User: The target is phosphoribosyl-ATP pyrophosphohydrolase from Pseudomonadota. Its helical site mixes greasy methionines and leucines with charged side chains. How can a minibinder cover the first kind without stranding the second away from water?

Target: MNKHLQQVRDFHDQFGIDQPDYPETMHLSDMDIVMRQALLMDCGSETLKAITIGDLAKILAGLVDLAYNSLAAIACSGGDVVSTSVAWRQDGSVLPVMEVLSDKINNCASGECIHYSALYNICEQLARGFINADFDKAFNLVHNNLMQSAGSSVSAGRDYKQRIAKETLPPAPDLSDALYE

Starting binder: SSIFSSIVKILKRFIEAGAEGKFSPELIEKIVEFFRFQVEFDSEEGKLTEEETEILYSLIEKLAQ

This is the structural model for those sequences.
Amino acid sequence: MNKHLQQVRDFHDQFGIDQPDYPETMHLSDMDIVMRQALLMDCGSETLKAITIGDLAKILAGLVDLAYNSLAAIACSGGDVVSTSVAWRQDGSVLPVMEVLSDKINNCASGECIHYSALYNICEQLARGFINADFDKAFNLVHNNLMQSAGSSVSAGRDYKQRIAKETLPPAPDLSDALYE
Amino acid sequence: SSIFSSIVKILKRFIEAGAEGKFSPELIEKIVEFFRFQVEFDSEEGKLTEEETEILYSLIEKLAQ
């Protein structure tokens, strides 16, 4: 199992969020796909804005949030991260980065694990190749922050989705230590 | 175009979910921002016709209501 997917599954187990036992796959419901797509587009909007401003810490936070939500969808389908051939055109401008993120987010509307996996994979690649960041370190910082704060939300299986999208989330962790600069 | 059909399909699902009260106003605002970016970008790249672009903006406005 992918190590970041295991962390997301640990978060789901700790806070009572239903997920199939791995590897027992199941299809996400149509409404679950719609709600997850809305969360991905919310995170996508914030990430695209961060790219236009050039705020490296906010870009990294957005890439990790997109990855976390993609892995949450995979976990709730009972699958694993699928190996995907994702790439982006490295021409020195931000346009190909914004294009590939938009494309991979849009494809997740199918609810298919291959598309969630492609979004996770491109977020890791962009953290490394576009902003020269330690994606694993950033992911761990976000994950640990969620695990600590979520102790107050143990009873609500939907709260992790609202926490990603709402002001009730803990303050974002400082990701500057994951930027190599 | 196939990009147009994909975006229409997603927007219609969101309009239905929004009408059922599934989205907070803050979430709707961010989804609308994402769609506006996507439509503007795809139109500038020549992936959408002017007519397709106008239809998508109309659907985005419906979602924003």

Expert: The starting design lays hydrophobic residues from two helices and a loop against the site, while lysines and a glutamate pair with target charges. All structures and outcomes here are model predictions, and experiments might disagree. Each candidate mutates the current lead, the best binder so far, and is compared with it.

User: What does A17L/L27E do?

Expert: A17 in helix 1 grazes target V34, and L27 in helix 2 rests on target A38 and D42. Predicted binding is greatly reduced, with no reliable pose. Glutamate beside D42 may be repelled, though either mutation could be responsible.

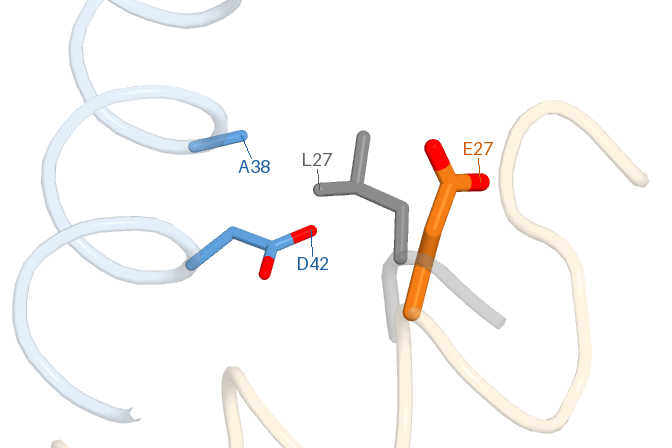
L27E near target A38 and D42, with the old side chain gray, the new one orange and target residues blue. In every panel, a dashed line is a polar contact in that particular model; the text follows the consensus of the predictions, so the two can differ.

User: And I31E/F34L?

Expert: Both sit in helix 2: I31 touches target A38, while F34 fills a pocket of target M41, G44, S45, L48, S102 and I105. The candidate ranks far lower and cannot be placed confidently. Burying a charge and shrinking the pocket residue could both hurt.

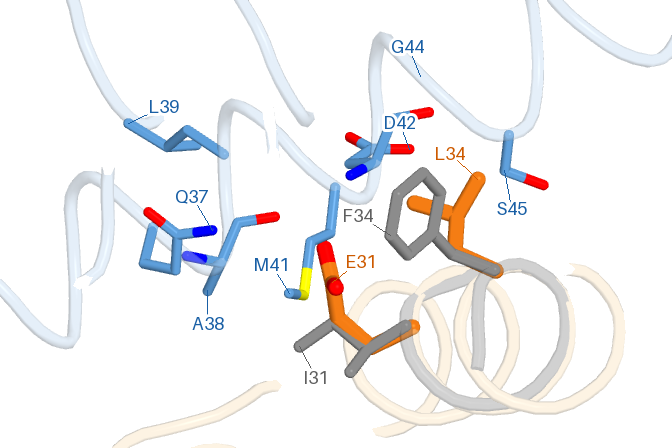
I31E/F34L laid onto the earlier pose, near target A38, M41, G44 and S45.

User: What about L27F/F34M, which adds no charge?

Expert: This replaces the leucine on target A38 and D42 and the same pocket ring. Predicted binding is much weaker, and the pose is uncertain. Shape probably matters as well as hydrophobicity.

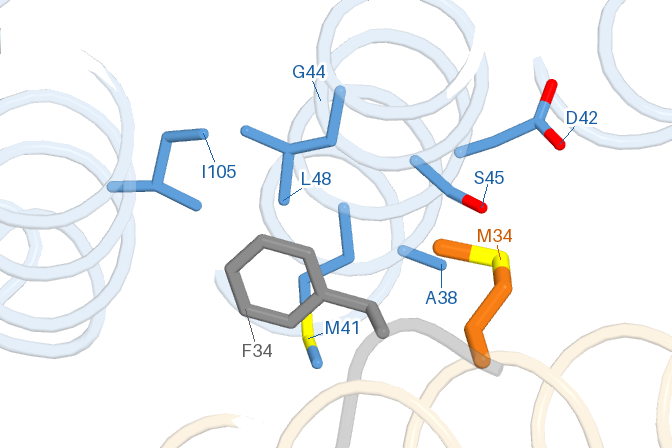
F34M among target M41, G44, L48 and I105.

User: How does F37L/K47G fare?

Expert: F37 in helix 2 covers target L48 and M98, and loop residue K47 forms a salt bridge with target E99. The pair is predicted to be strongly deleterious. Leucine reaches only L48, glycine makes no lasting contact, and binder E33 loses its hydrogen bond to target S45. Each loss may contribute.

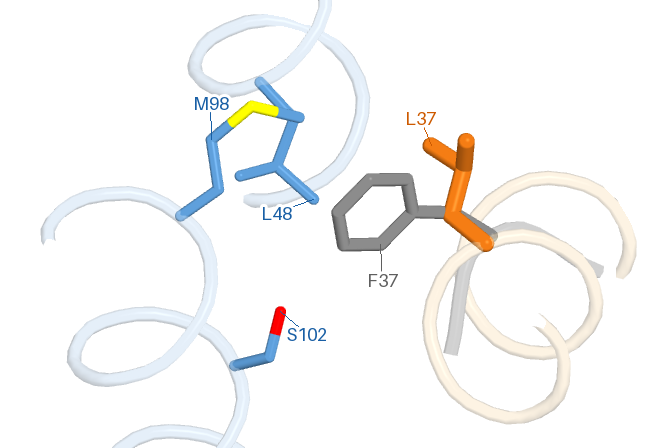
F37L beside target L48, M98 and S102.

User: What happens with I10W?

Expert: I10 in helix 1 touches target A109. Predicted binding is improved, making this the current lead. Tryptophan keeps that contact and reaches target V34 and Q37, although binder R13 leaves V34. The broader coverage plausibly explains the gain.

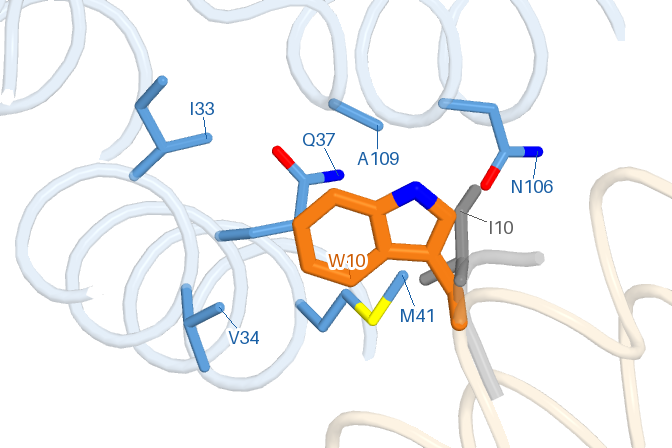
I10W near target V34, Q37 and A109.

User: And F23E/F34Y?

Expert: Loop residue F23 lies against target M35 and A38, and F34 occupies the pocket. This candidate underperforms badly in silico, without a dependable pose. Both mutations bring polar groups to largely nonpolar surfaces, where shedding water may be costly.

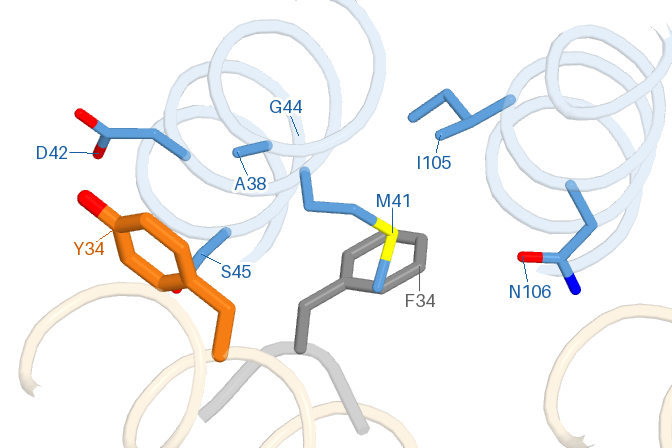
F34Y near target M41, G44, S45 and I105.

User: What does S5N/F14M give?

Expert: In helix 1, S5 has no stable contact, while F14 meets target V34, Q37, A38 and M41. The candidate ranks lower. Methionine keeps those partners and N5 stays off the target, but the hydrogen bond from binder E33 to target S45 disappears. The contacts do not identify which mutation matters.

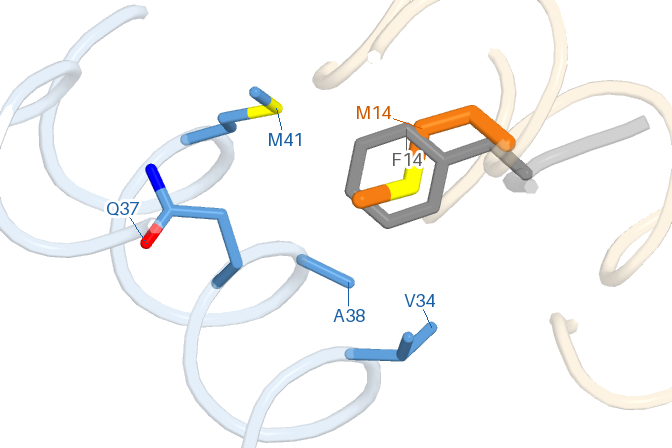
F14M against target V34, Q37, A38 and M41.

User: How about W10V/F41I?

Expert: W10 spans target V34, Q37 and A109, and F41 in helix 2 leans on target E99. Predicted binding is stronger, and this becomes the current lead. Valine retains only A109, but isoleucine adds target L95 and M98. Binder S6 replaces binder Q38 in hydrogen bonding to target N106. The new hydrophobic contacts may outweigh the lost tryptophan surface, though neither mutation is tested alone.

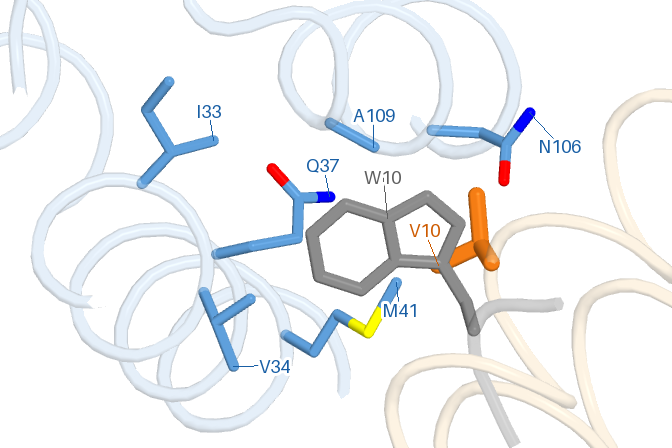
W10V near target V34, Q37, N106 and A109.

User: What comes of F23I/F34Y?

Expert: F23 now covers target V34, M35 and A38, with F34 still in the pocket. Predicted binding is sharply reduced. Isoleucine only brushes M35, while tyrosine stays in the pocket and hydrogen bonds to the backbone of target S102. That bond apparently cannot offset losses such as the loop's packing.

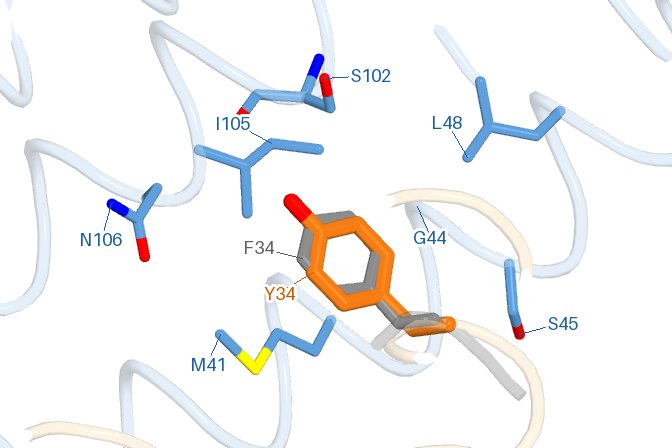
F34Y among target M41, L48, S102 and I105.

User: And L27I/F35W?

Expert: L27 contacts target A38 and D42, and F35 in helix 2 touches target M41. The candidate ranks much lower. Isoleucine loses A38, tryptophan gains no partner, and binder S6 loses its bond to target N106. Altered branching or extra bulk may shift how the helices sit.

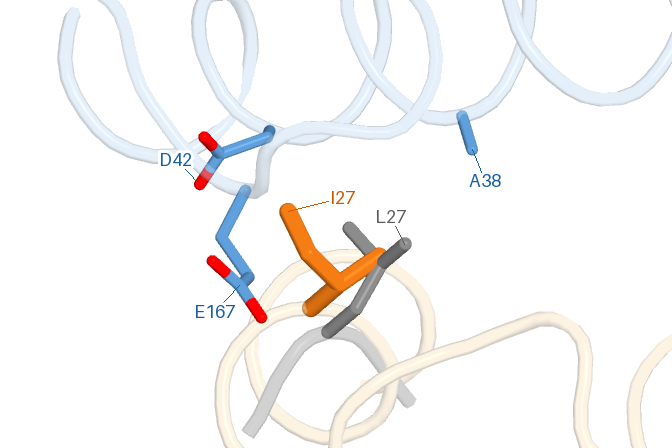
L27I beside target A38, D42 and E167.

User: What does Q38I do alone?

Expert: Q38 in helix 2 lies against target N106. The mutation is predicted to be deleterious. Isoleucine touches the same residue, so the contacts offer little explanation, but an asparagine neighbor may prefer a polar partner.

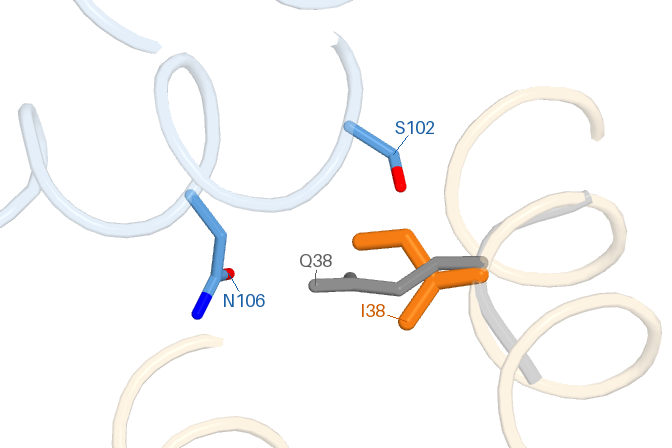
Q38I near target S102 and N106.

User: How does S6L/F37L compare?

Expert: S6 in helix 1 hydrogen bonds to target N106, and F37 covers target L48, K49 and M98. Predicted binding is far weaker, and no trustworthy pose emerges. Leucine cannot make serine's bond. Both candidates containing F37L fall steeply, which suggests the ring matters without isolating it.

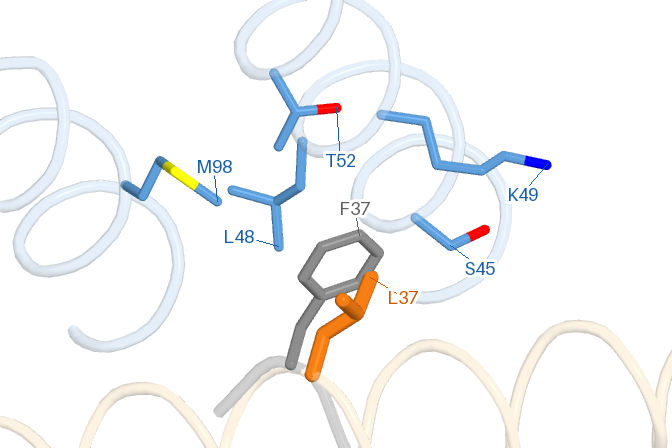
F37L near target L48, K49 and M98.

User: And S6K/I31M?

Expert: These replace the serine bonded to target N106 and the isoleucine on target A38. The candidate underperforms in silico. Lysine forms a salt bridge with target D103 and a hydrogen bond with target N107, while methionine adds target M41. Those gains leave the result unexplained, although immobilizing flexible side chains can be costly.

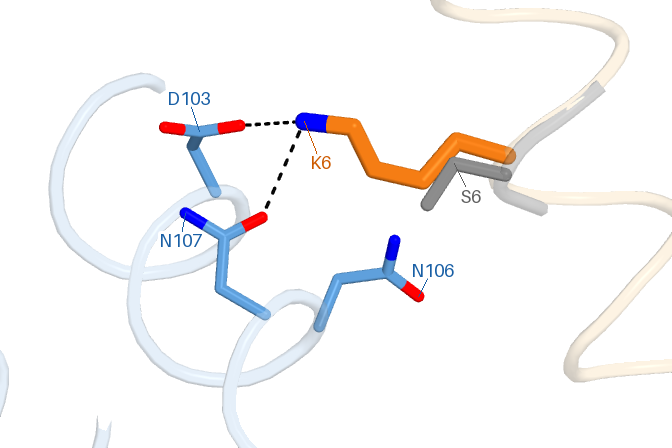
S6K beside target D103, N106 and N107.

User: What about F34W/E44W?

Expert: F34 sits among target M41, G44, L48, S102 and I105, while E44 in helix 2 skims target L95. Predicted binding is greatly reduced. W34 stays in the pocket and hydrogen bonds to target N106, which loses its bond with binder S6. W44 finds no stable partner. The larger pocket ring may disturb neighboring interactions.

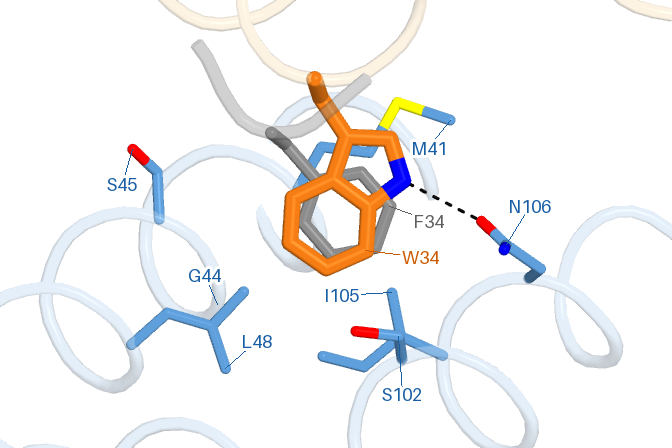
F34W among target M41, L48, I105 and N106.

User: How does A17M/F34H do?

Expert: A17 lightly touches target V34, and F34 fills the pocket. This ranks far lower, with no convincing placement. Histidine may be too small and polar there, though A17M could also contribute.

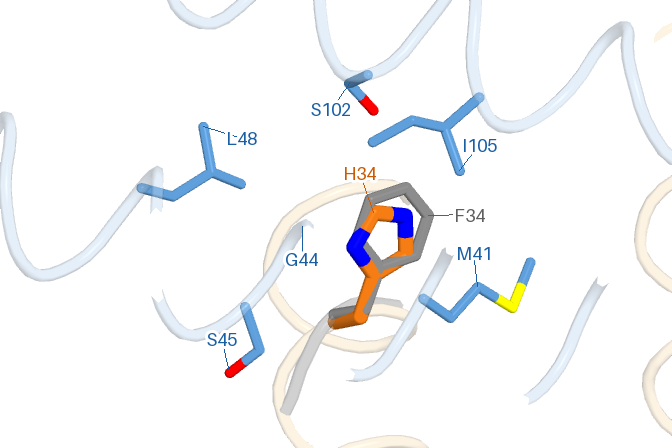
F34H near target M41, G44, L48 and I105.

User: And Q38H/S43A?

Expert: Q38 touches target N106, while S43, also in helix 2, has no regular partner. Predicted binding is essentially unchanged, so the current lead stays. Histidine keeps N106 and hydrogen bonds to target S102, and alanine remains off the interface. One polar side chain seems able to replace another here.

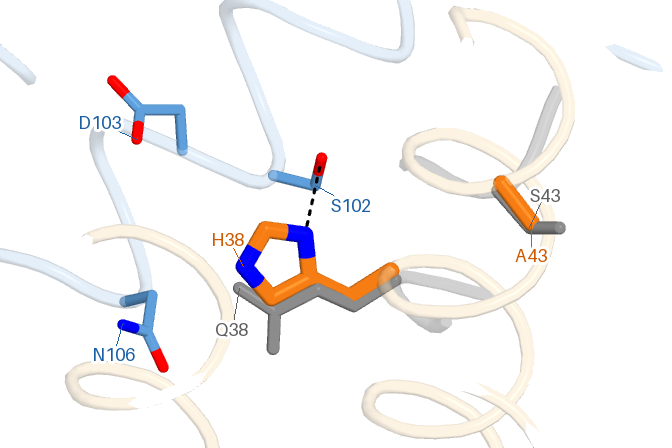
Q38H/S43A with target S102, D103 and N106.

User: What does F14M/K22L do?

Expert: F14 contacts target Q37, A38 and M41, and loop residue K22 touches target M31. The candidate outperforms the current lead in silico and replaces it. Both new residues keep the same partners, and binder V10 gains target N106. Leucine may suit M31 better than a charged lysine does. However, F14M also appears in a lower-ranking candidate with a different partner mutation and background, so neither mutation earns sole credit.

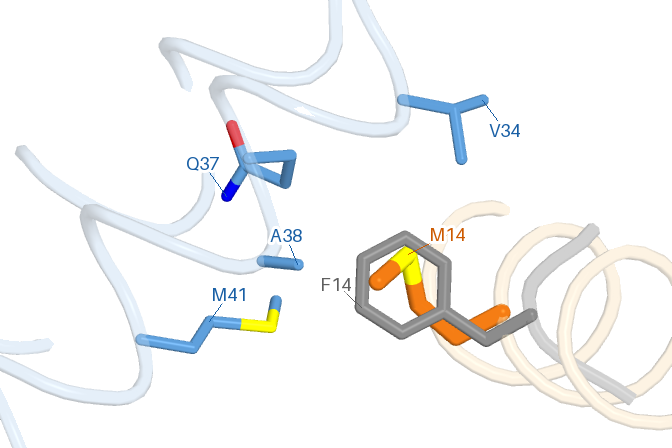
F14M beside target V34, Q37, A38 and M41.

User: Which design is best overall?

Expert: That candidate, which carries I10V/F14M/K22L/F41I relative to the start, ranks far higher than the starting binder and has a confidently predicted interface.

Final binder: SSIFSSIVKVLKRMIEAGAEGLFSPELIEKIVEFFRFQVEIDSEEGKLTEEETEILYSLIEKLAQ

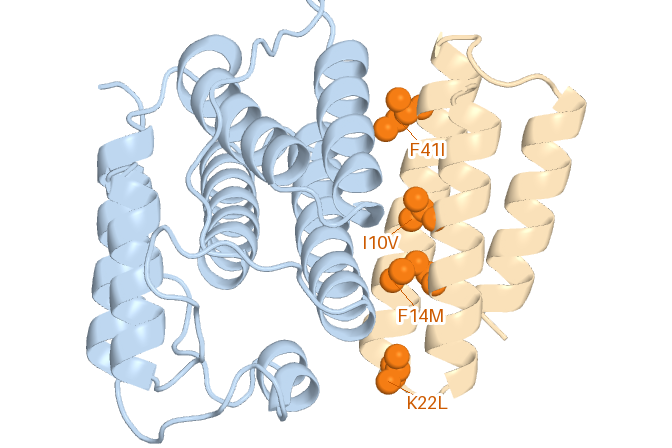
The final complex, with the target pale blue, the binder pale orange and side chains that differ from the start as orange spheres.

User: So what does this target want from a binder?

Expert: The predictions favor a closely fitted hydrophobic center. Binder F34 fills the pocket between target M41, L48 and I105, and every candidate replacing it ranks far lower, though always with a second mutation. With the same caveat, they favor phenylalanine at binder position 23, over target M35 and A38, and at 37, over target L48 and M98, along with binder L27 and I31 against target A38.

The edges allow more variety. The best design puts aliphatic residues at binder position 41, by target L95 and M98, and at 22, by target M31. Leads accommodate tryptophan or valine at position 10, and phenylalanine or methionine at 14. Near target N106, the predictions favor serine at binder position 6 and a polar residue at 38. Around the rim, binder K30, E33, E45 and K47 pair with target E46, K49, R89 and E99, respectively.

The predictions argue against putting charge into the hydrophobic center, reshaping its aromatic rings, or assuming that an added hydrogen bond or salt bridge makes a better design.